# Mutations at the interface of a minibinder for a PqqD family protein

The target is a PqqD family protein from Candidatus Competibacteraceae.

Target sequence: MPANSLSFRLCADVRYRQIADEGIVLRQQAGEVLVLNEVGARVVALLDEGLAPPGIVARLAAEFDADPGRLAIDVAGFVAELRAAGVIEEEACS

Starting binder sequence: QNINLSEKQYEKFLQGIKERIPEILKKAKKKSPFRFARFPIEKFEEDGIIKARLRDDYMEFDVVLQ

Backbone model:
């Protein structure tokens, strides 16, 4: 297994825009829209910047003054949901 | 069901959905801090934001202005 198999990127057909504090995901090949609250929108933005889940947790903990241990659980679950929804995919090591 | 929004169509879509975001998120009940809702884009056709039409081998979606 590649050493960096936990890195993610937005799927190629996905367009993302943050409006005020919320996020709008458009999956163009599936014809599906996702609407995200503030913390969800921030996770997607950080994934789009190339951060892995541990880095995302650190950023959210600092930005939202929240417990990193609890956030790690919640972020892992949300990332799994985004992957299952076809919003993100694992980045292959090349 | 591929859609191919131009930049102008994308901006119109965003403007059309913008006023609906708070209502959409109120219906998204979750126990985690990450709340989100998923919809097929055709849902916004009923709201008058999007109009679907057939082009060749795919459906095209246009933003409809009031």
């Amino acid at each position: 297994m590649p050493a960096n198999s936990l890195s993610f990127r937005l799927c190629a057909d996905v367009r993302y825009r943050q409006i005020a504090d919320e996020g709008i995901v458009l999956r163009q090949q599936a014809g599906e829209v996702l609407v995200l609250n503030e913390v969800g929108a921030r996770v997607v933005a950080l994934l789009d910047e190339g951060l892995a889940p541990p880095g995302i947790v650190a950023r959210l903990a600092a930005e939202f003054d929240a417990d990193p241990g609890r956030l790690a659980i919640d972020v892992a679950g949300f990332v799994a949901e985004l992957r299952a929804a076809g919003v993100i995919e694992e980045e292959a090591c090349s | 069901q591929n859609i191919n929004l131009s930049e102008k169509q994308y901006e119109k879509f965003l403007q059309g959905i913008k006023e609906r975001i708070p209502e959409i998120l109120k219906k998204a009940k979750k126990k985690s801090p990450f709340r989100f809702a998923r919809f097929p884009i055709e849902k916004f056709e009923e709201d008058g934001i999007i109009k679907a039409r057939l082009r060749d081998d795919y459906m095209e979606f246009d933003v409809v202005l009031q």

The structures here are computed models, and every effect on binding is a prediction drawn from them, not a measurement.

## 1. Q1G + I41V

Gln1 lies in the binder's N-terminal loop, only lightly in contact with target residues Gln28 to Gly31. Ile41, on the binder's second strand, pairs backbone to backbone with target Gly31, and its side chain rests against Gly31 and Val33.

The predicted effect of Q1G + I41V on binding is strongly favorable, and both mutations carry forward into the parent sequence. Gly1 now forms a backbone-to-backbone hydrogen bond with Gly31. Val41 keeps its own pairing with Gly31, while its side chain shifts to Glu32. Glycine, with no side chain, probably lets the terminus come close enough to pair, but the two mutations are not separated here.

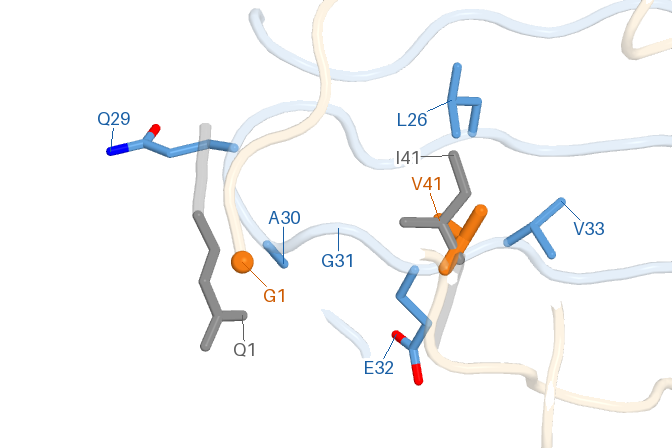
Close-up of Q1G and I41V, with the old side chains in gray, the new ones in orange, and target residues Leu26, Gln29, Ala30, Gly31, Glu32 and Val33 in blue. These views use one predicted model apiece and draw its polar contacts as dashes; some don't hold up in repeat predictions, and the text doesn't count them.

## 2. K30E + V41I

Lys30, on the binder's first strand, forms a salt bridge with target Glu81. Val41 pairs with Gly31 through its backbone and touches Glu32 with its side chain; this design restores the original isoleucine there.

Predicted effect of K30E + V41I: neutral for binding, so the parent sequence stands. Glu30 has no steady contact, as expected when a negative charge faces Glu81. Ile41 keeps the backbone pairing and touches Gly31, Glu32 and Val33. The likely reading is that the Glu81 salt bridge is worth little here, unless the larger isoleucine offsets its loss.

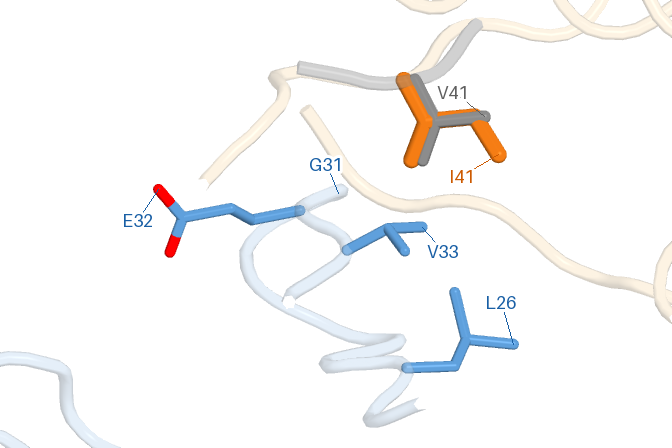
Close-up of V41I with target residues Leu26, Gly31, Glu32 and Val33.

## 3. P33L + R35E

Pro33 sits in the loop before the second strand, where its backbone hydrogen-bonds to target Asn37 and its ring rests against Asp74. Arg35, two residues on, makes backbone hydrogen bonds to Asn37 and also lies against it.

As a variant of the parent sequence, P33L + R35E is predicted to be a far weaker binder, and it is dropped. Leu33 keeps its hydrogen bond but loses Asp74, while Glu35 keeps every contact the arginine had. So small a change in contacts does not account for so large a drop. Reversing the charge at position 35 is a plausible cause, but P33L came with it.

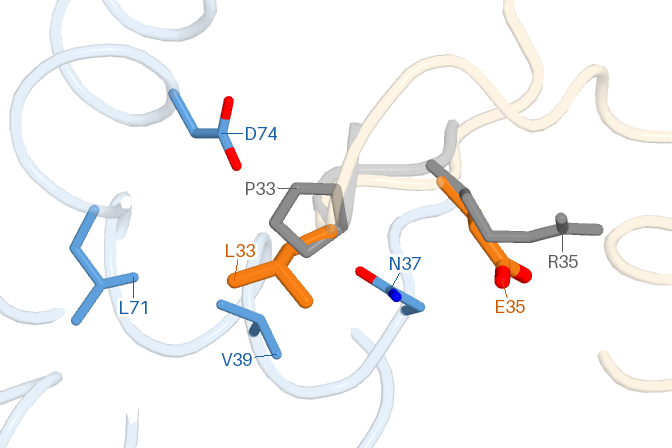
Close-up of P33L and R35E with target residues Asn37, Val39, Leu71 and Asp74.

## 4. I24W + K30R

Ile24, on the binder's first helix, sits against target Val35. Lys30 again supplies the salt bridge to Glu81.

The model says I24W + K30R leaves the interface with the target intact, with binding about level with the parent sequence, which is kept. Trp24 still covers Val35, and Arg30 still pairs with Glu81. Both mutations preserve the basic chemistry, a hydrophobic side chain in one case and a positive charge in the other, which probably explains the flat result. The extra size of tryptophan brings no predicted benefit.

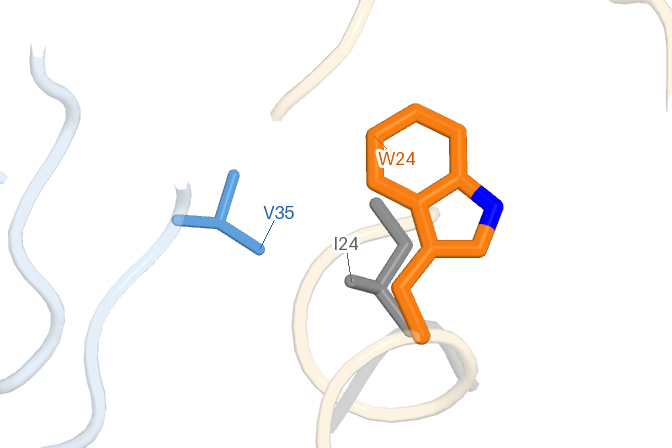
Close-up of I24W with target residue Val35.

## 5. I3L + F39S

Ile3, in the N-terminal loop, pairs through its backbone with target Gln28 and rests against Gln28 and Gly31. Phe39, on the second strand, pairs through its backbone with Val33 and also covers it with its ring.

Against the target, the I3L + F39S form is predicted to perform on a par with the parent sequence, which stays in place. Leu3 keeps all the old contacts and adds Leu26. Ser39 keeps the backbone pairing but gives up the side-chain contact with Val33. Serine is small and polar, so the ring at position 39 probably contributes little, unless Leu3 compensates for its loss.

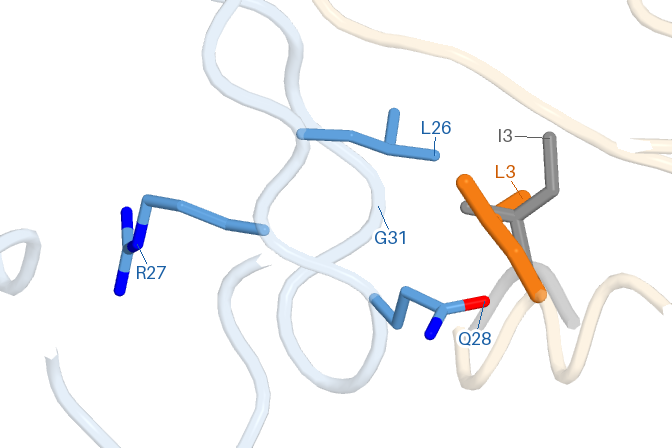
Close-up of I3L with target residues Leu26, Arg27, Gln28 and Gly31.

## 6. G1M + L14D

Gly1 holds the backbone pairing with Gly31. Leu14, on the first helix, lies against target Arg17, Ile19 and Ile24.

The predicted effect of G1M + L14D on binding is unfavorable, and neither mutation is kept. Met1 loses the pairing and is left with only slight contact. Asp14 stays near the same three residues and gains a salt bridge with Arg17, but the binder's Glu11 loses its own salt bridge with that arginine. A charged side chain beside two isoleucines is a likely liability, though the loss at position 1 may contribute as much.

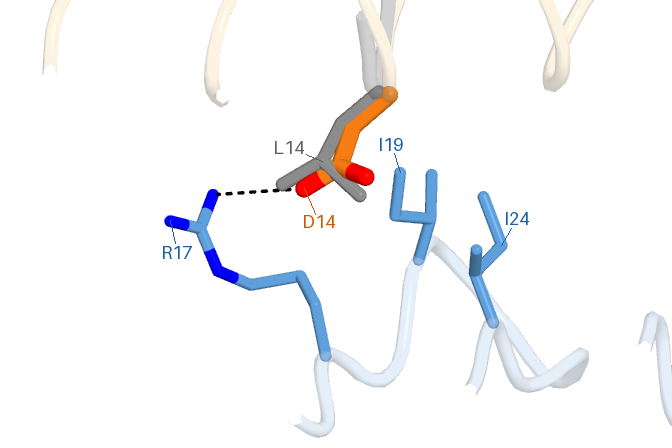
Close-up of L14D with target residues Arg17, Ile19 and Ile24.

## 7. L5E + F34M

Leu5, in the N-terminal loop, rests against target Leu26, and its backbone hydrogen-bonds to Arg15. Phe34, at the start of the second strand, fills a largely hydrophobic pocket lined by Val39, Gly40, Val43, Leu60, Asp74, Val75 and Phe78.

Predicted effect of L5E + F34M: strongly unfavorable for binding, and the parent sequence is unchanged. Glu5 has no steady contact, and Met34 no longer reaches Gly40, Val43 or Leu60. The backbone pairings of Gly1 and Ile3 also disappear. Putting a charge where leucine met Leu26, and losing an aromatic ring from the pocket, are both credible causes that this design cannot separate.

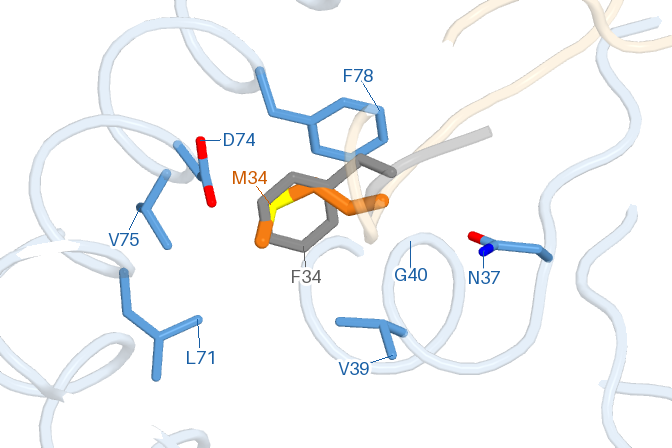
Close-up of F34M with target residues Asn37, Val39, Gly40, Leu71, Asp74, Val75 and Phe78.

## 8. F36I + V41I

Phe36, on the second strand, lies against target Leu34, Leu36, Phe78 and Glu81. Val41 has its backbone pairing with Gly31 and its contact with Glu32.

As a variant of the parent sequence, F36I + V41I is modelled as a far weaker binder, and it is set aside. Ile36 touches the same four residues, and Ile41 keeps its pairing while resting against Gly31 and Val33. Elsewhere, the binder's Phe39 and Leu54 both lose contact with Val33. These changes do not clearly explain the size of the loss, particularly since V41I was predicted to be harmless alongside K30E.

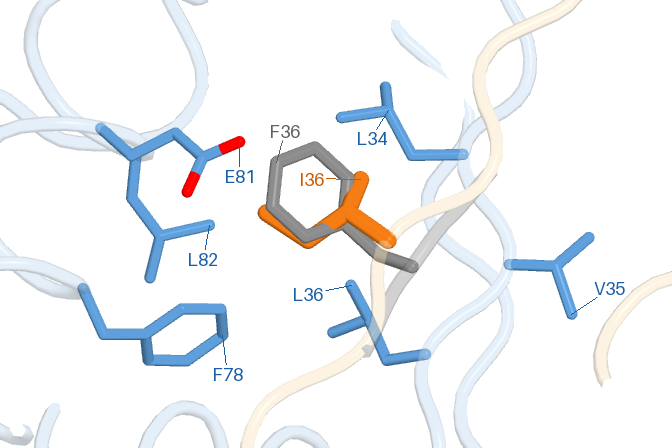
Close-up of F36I with target residues Leu34, Val35, Leu36, Phe78, Glu81 and Leu82.

## 9. K30G + F36Q

Lys30 carries the salt bridge to Glu81, and Phe36 covers Leu34, Leu36, Phe78 and Glu81. This design removes the charge and replaces the ring with a polar side chain.

The model says K30G + F36Q leaves the interface with the target about as strong as before, and the parent sequence is retained. Gly30 makes no steady contact. Gln36 gives up the hydrophobic contacts but hydrogen-bonds to Glu81. That polar contact may partly repay what is lost, since an uncharged amide is compatible with a carboxylate.

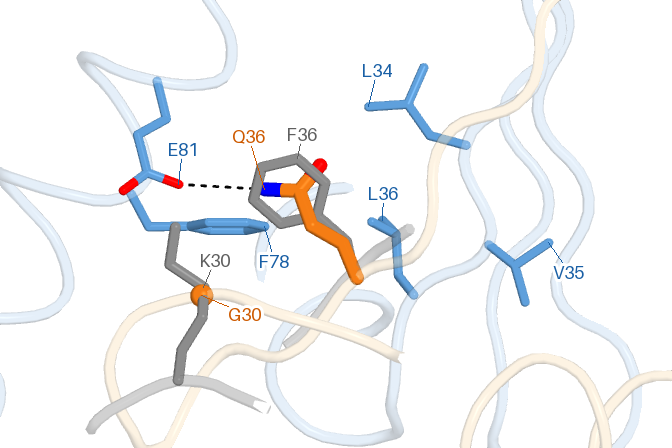
Close-up of K30G and F36Q with target residues Leu34, Val35, Leu36, Phe78 and Glu81.

## 10. R35Y + V41N

Arg35 is tied to Asn37 by backbone hydrogen bonds and side-chain contact. Val41 pairs with Gly31 and touches Glu32.

Against the target, the R35Y + V41N form is predicted to perform far worse than the parent sequence, which remains the reference. Tyr35 gives up Asn37 altogether, and instead rests against Leu36, Phe78 and Glu81, with a hydrogen bond to Glu81. Asn41 loses the backbone pairing with Gly31, and the pairings of Gly1 and Ile3 go as well. The loss of so many backbone hydrogen bonds probably outweighs Tyr35's new contacts.

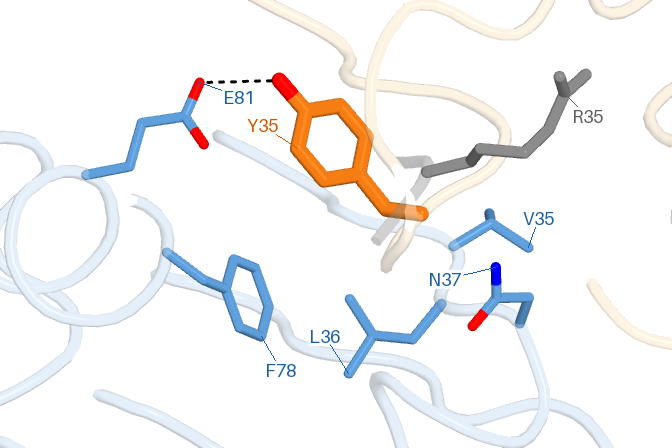
Close-up of R35Y with target residues Val35, Leu36, Asn37, Phe78 and Glu81.

## 11. E7K + I24L

Glu7, near the start of the first helix, forms a salt bridge with target Arg15. Ile24, toward the other end of that helix, sits against Val35.

The predicted effect of E7K + I24L on binding is close to nil, and the parent sequence carries on unchanged. Lys7 has no steady contact, as expected for a positive charge near an arginine, while Leu24 still covers Val35. The salt bridge with Arg15 is probably not decisive, and one compact hydrophobic residue appears to replace another at position 24.

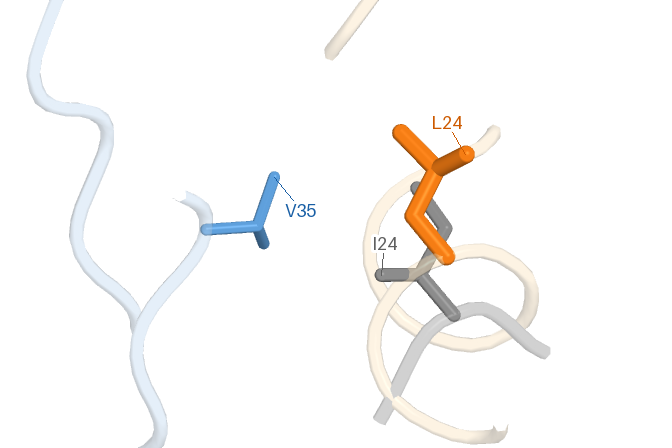
Close-up of I24L with target residue Val35.

## 12. L25W + V41H

Leu25, near the end of the first helix, rests against target Val35, Leu36 and Asn37. Val41 provides its backbone pairing with Gly31 and its contact with Glu32.

Predicted effect of L25W + V41H: strongly unfavorable for binding, and both mutations are discarded. Trp25 keeps the old contacts and adds Glu22, including a hydrogen bond, while His41 keeps its pairing but loses Glu32. Meanwhile the binder's Ile21 and Ile24 both lose Val35, and Arg35 loses one of its hydrogen bonds to Asn37. Tryptophan's bulk may crowd its neighbors, although the polar histidine could also be at fault.

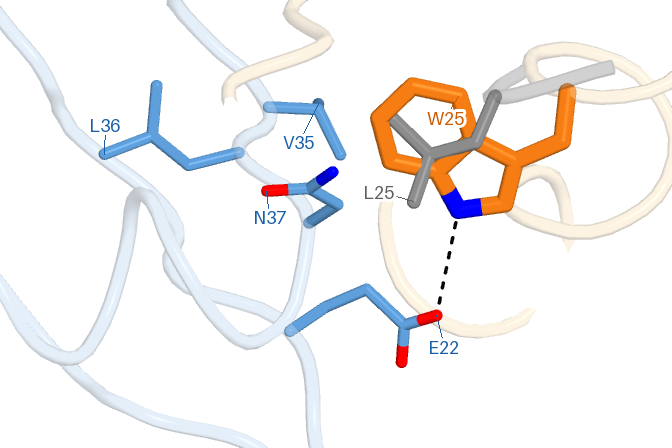
Close-up of L25W with target residues Glu22, Val35, Leu36 and Asn37.

## 13. F36Q + F39Y

Phe36 covers Leu34, Leu36, Phe78 and Glu81. Phe39 pairs through its backbone with Val33 and lays its ring against it.

As a variant of the parent sequence, F36Q + F39Y is predicted to be about as effective a binder, so nothing is carried forward. Gln36 now pairs through its backbone with Val35 and touches Asn37, without the hydrogen bond to Glu81 seen with K30G. Tyr39 keeps the backbone pairing but not the side-chain contact. Backbone pairing probably helps this strand tolerate more polar side chains.

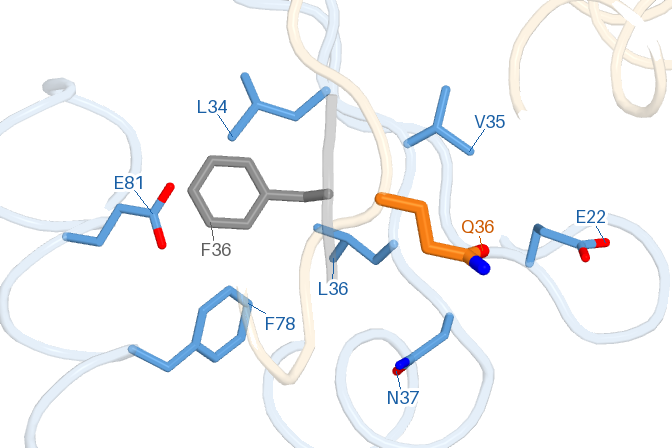
Close-up of F36Q with target residues Glu22, Leu34, Val35, Leu36, Asn37, Phe78 and Glu81.

## 14. I3M + L54Q

Ile3 pairs through its backbone with Gln28 and rests against Gln28 and Gly31. Leu54, on the binder's third strand, touches target Val33.

The model says I3M + L54Q greatly weakens the interface with the target, and the parent sequence is kept. Met3 holds its pairing and reaches Leu26 but leaves Gly31, Gln54 has no steady contact, and Gly1 loses its pairing with Gly31. A polar glutamine is a poor match for Val33, which may be part of the cause. The contacts do not show which mutation does the damage.

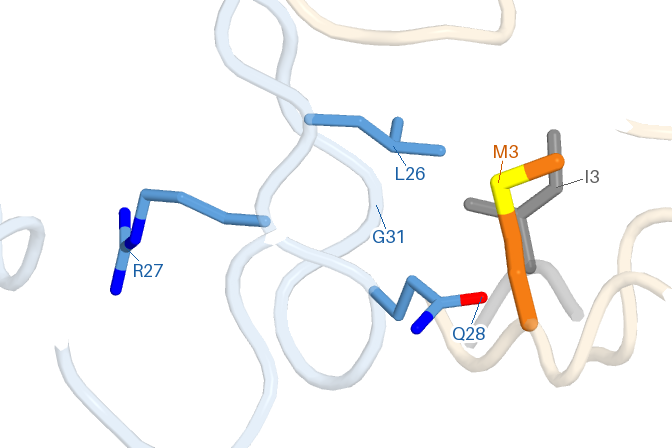
Close-up of I3M with target residues Leu26, Arg27, Gln28 and Gly31.

## 15. K30L + F39L

Lys30 has its salt bridge with Glu81, and Phe39 has its backbone pairing and ring contact with Val33.

Against the target, the K30L + F39L form is predicted to perform on a par with the parent sequence, which is not replaced. Leu30 makes no steady contact. Leu39 keeps the backbone pairing but loses the side-chain contact, and Leu54 also comes away from Val33. The likely inference is that neither the charge at position 30 nor the ring at position 39 is essential.

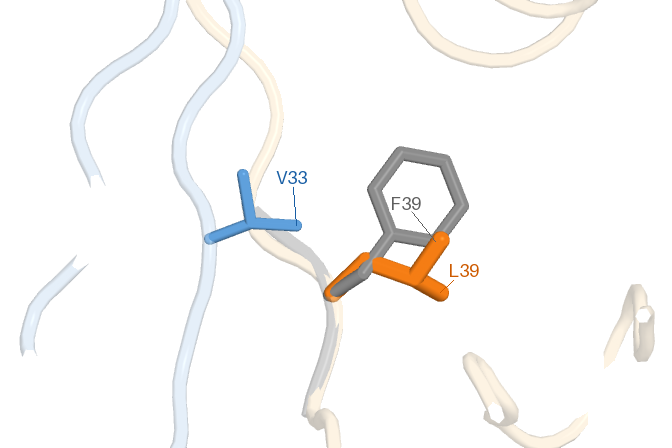
Close-up of F39L with target residue Val33.

## 16. S32G + F36M

Ser32, in the loop before the second strand, makes only slight contact with target Asp74. Phe36 lies against Leu34, Leu36, Phe78 and Glu81.

The predicted effect of S32G + F36M on binding is favorable, a clear gain, and both mutations enter the parent sequence. Gly32 has the same slight contact with Asp74. Met36 keeps Leu34, Leu36 and Glu81 but leaves Phe78, and Phe34 loses Leu60. With fewer contacts overall, the model does not show where the gain comes from. Methionine does at least remain hydrophobic beside the two leucines.

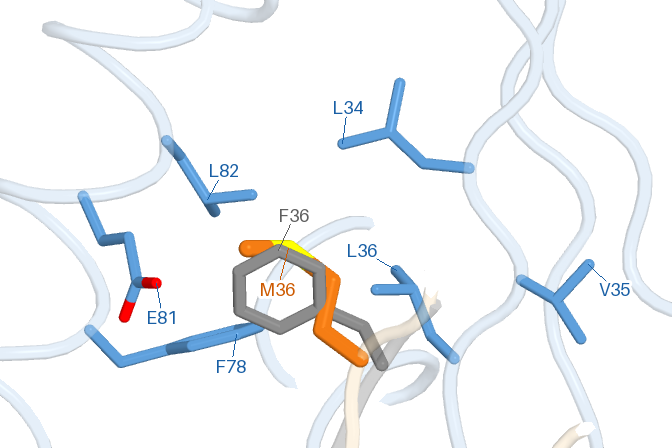
Close-up of F36M with target residues Leu34, Val35, Leu36, Phe78, Glu81 and Leu82.

## 17. P33H + A37V

Pro33 hydrogen-bonds to Asn37 through its backbone and rests against Asp74. Ala37, on the second strand, pairs backbone to backbone with target Val35.

Predicted effect of P33H + A37V: unfavorable for binding, so the parent sequence keeps Pro33 and Ala37. His33 gains hydrogen bonds to Asp74 and contact with Leu71, and Val37 keeps its pairing. The contacts therefore do not explain the loss. Valine's larger side chain is one possible cost, but the histidine cannot be cleared.

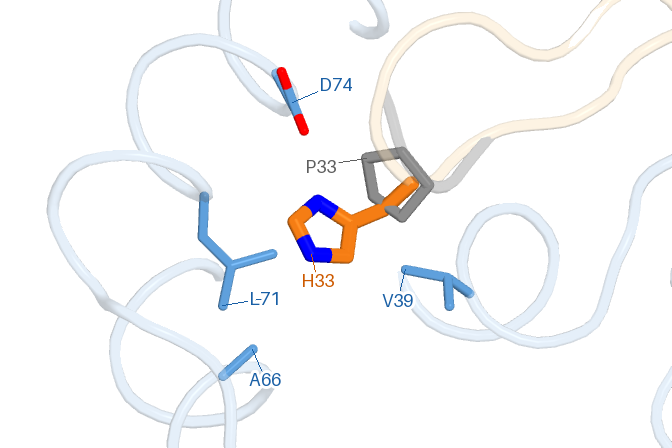
Close-up of P33H with target residues Val39, Ala66, Leu71 and Asp74.

## The final design

The best design overall is the one from S32G + F36M, which also carries Q1G and I41V. It is predicted to bind far better than the starting sequence.

Final binder sequence: GNINLSEKQYEKFLQGIKERIPEILKKAKKKGPFRMARFPVEKFEEDGIIKARLRDDYMEFDVVLQ

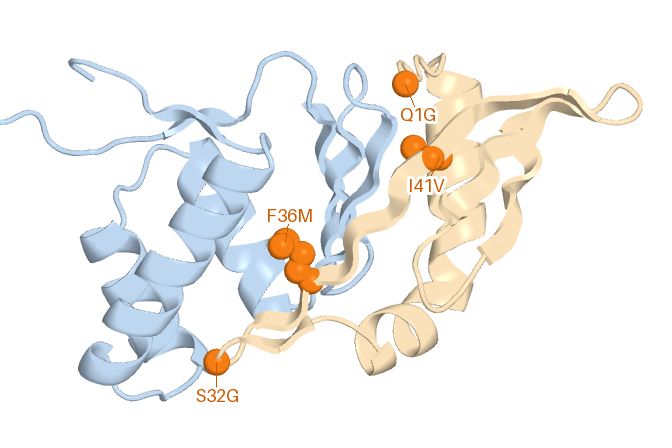
The whole final complex, with the target in pale blue, the binder in pale orange, and the side chains that differ from the start as orange spheres.

## What this target wants from a binder

The predictions favor a binder whose second strand pairs with the target's backbone from Gly31 to Asn37, through binder positions 35, 37, 39 and 41. Position 39 tolerates serine, tyrosine or leucine, each tested with a partner mutation, so its backbone seems to matter more than its side chain. Position 41 favors valine or perhaps isoleucine; the designs with asparagine or histidine there fare far worse, though never as single mutations. Arginine is the safest choice at 35, since both designs that replace it lose heavily.

Phe34 fills the pocket between Val39 and Phe78, and an aromatic residue looks best there. At 36, methionine appears in the best design and glutamine is tolerated twice, while isoleucine appears in a much weaker one.

On the first helix, hydrophobic residues suit positions 14, 24 and 25, facing Ile19, Ile24 and Val35. Position 24 accepts isoleucine, leucine or tryptophan, but tryptophan at 25 is suspect. In the N-terminal loop, glycine at 1 and leucine at 5 look worth keeping.

The salt bridges from positions 7 and 30 appear dispensable. The predictions advise against placing a charge at 5 or 14, reversing the charge at 35, or judging a mutation by its number of contacts alone. Because every design combined two mutations, these preferences remain provisional until each is tested singly.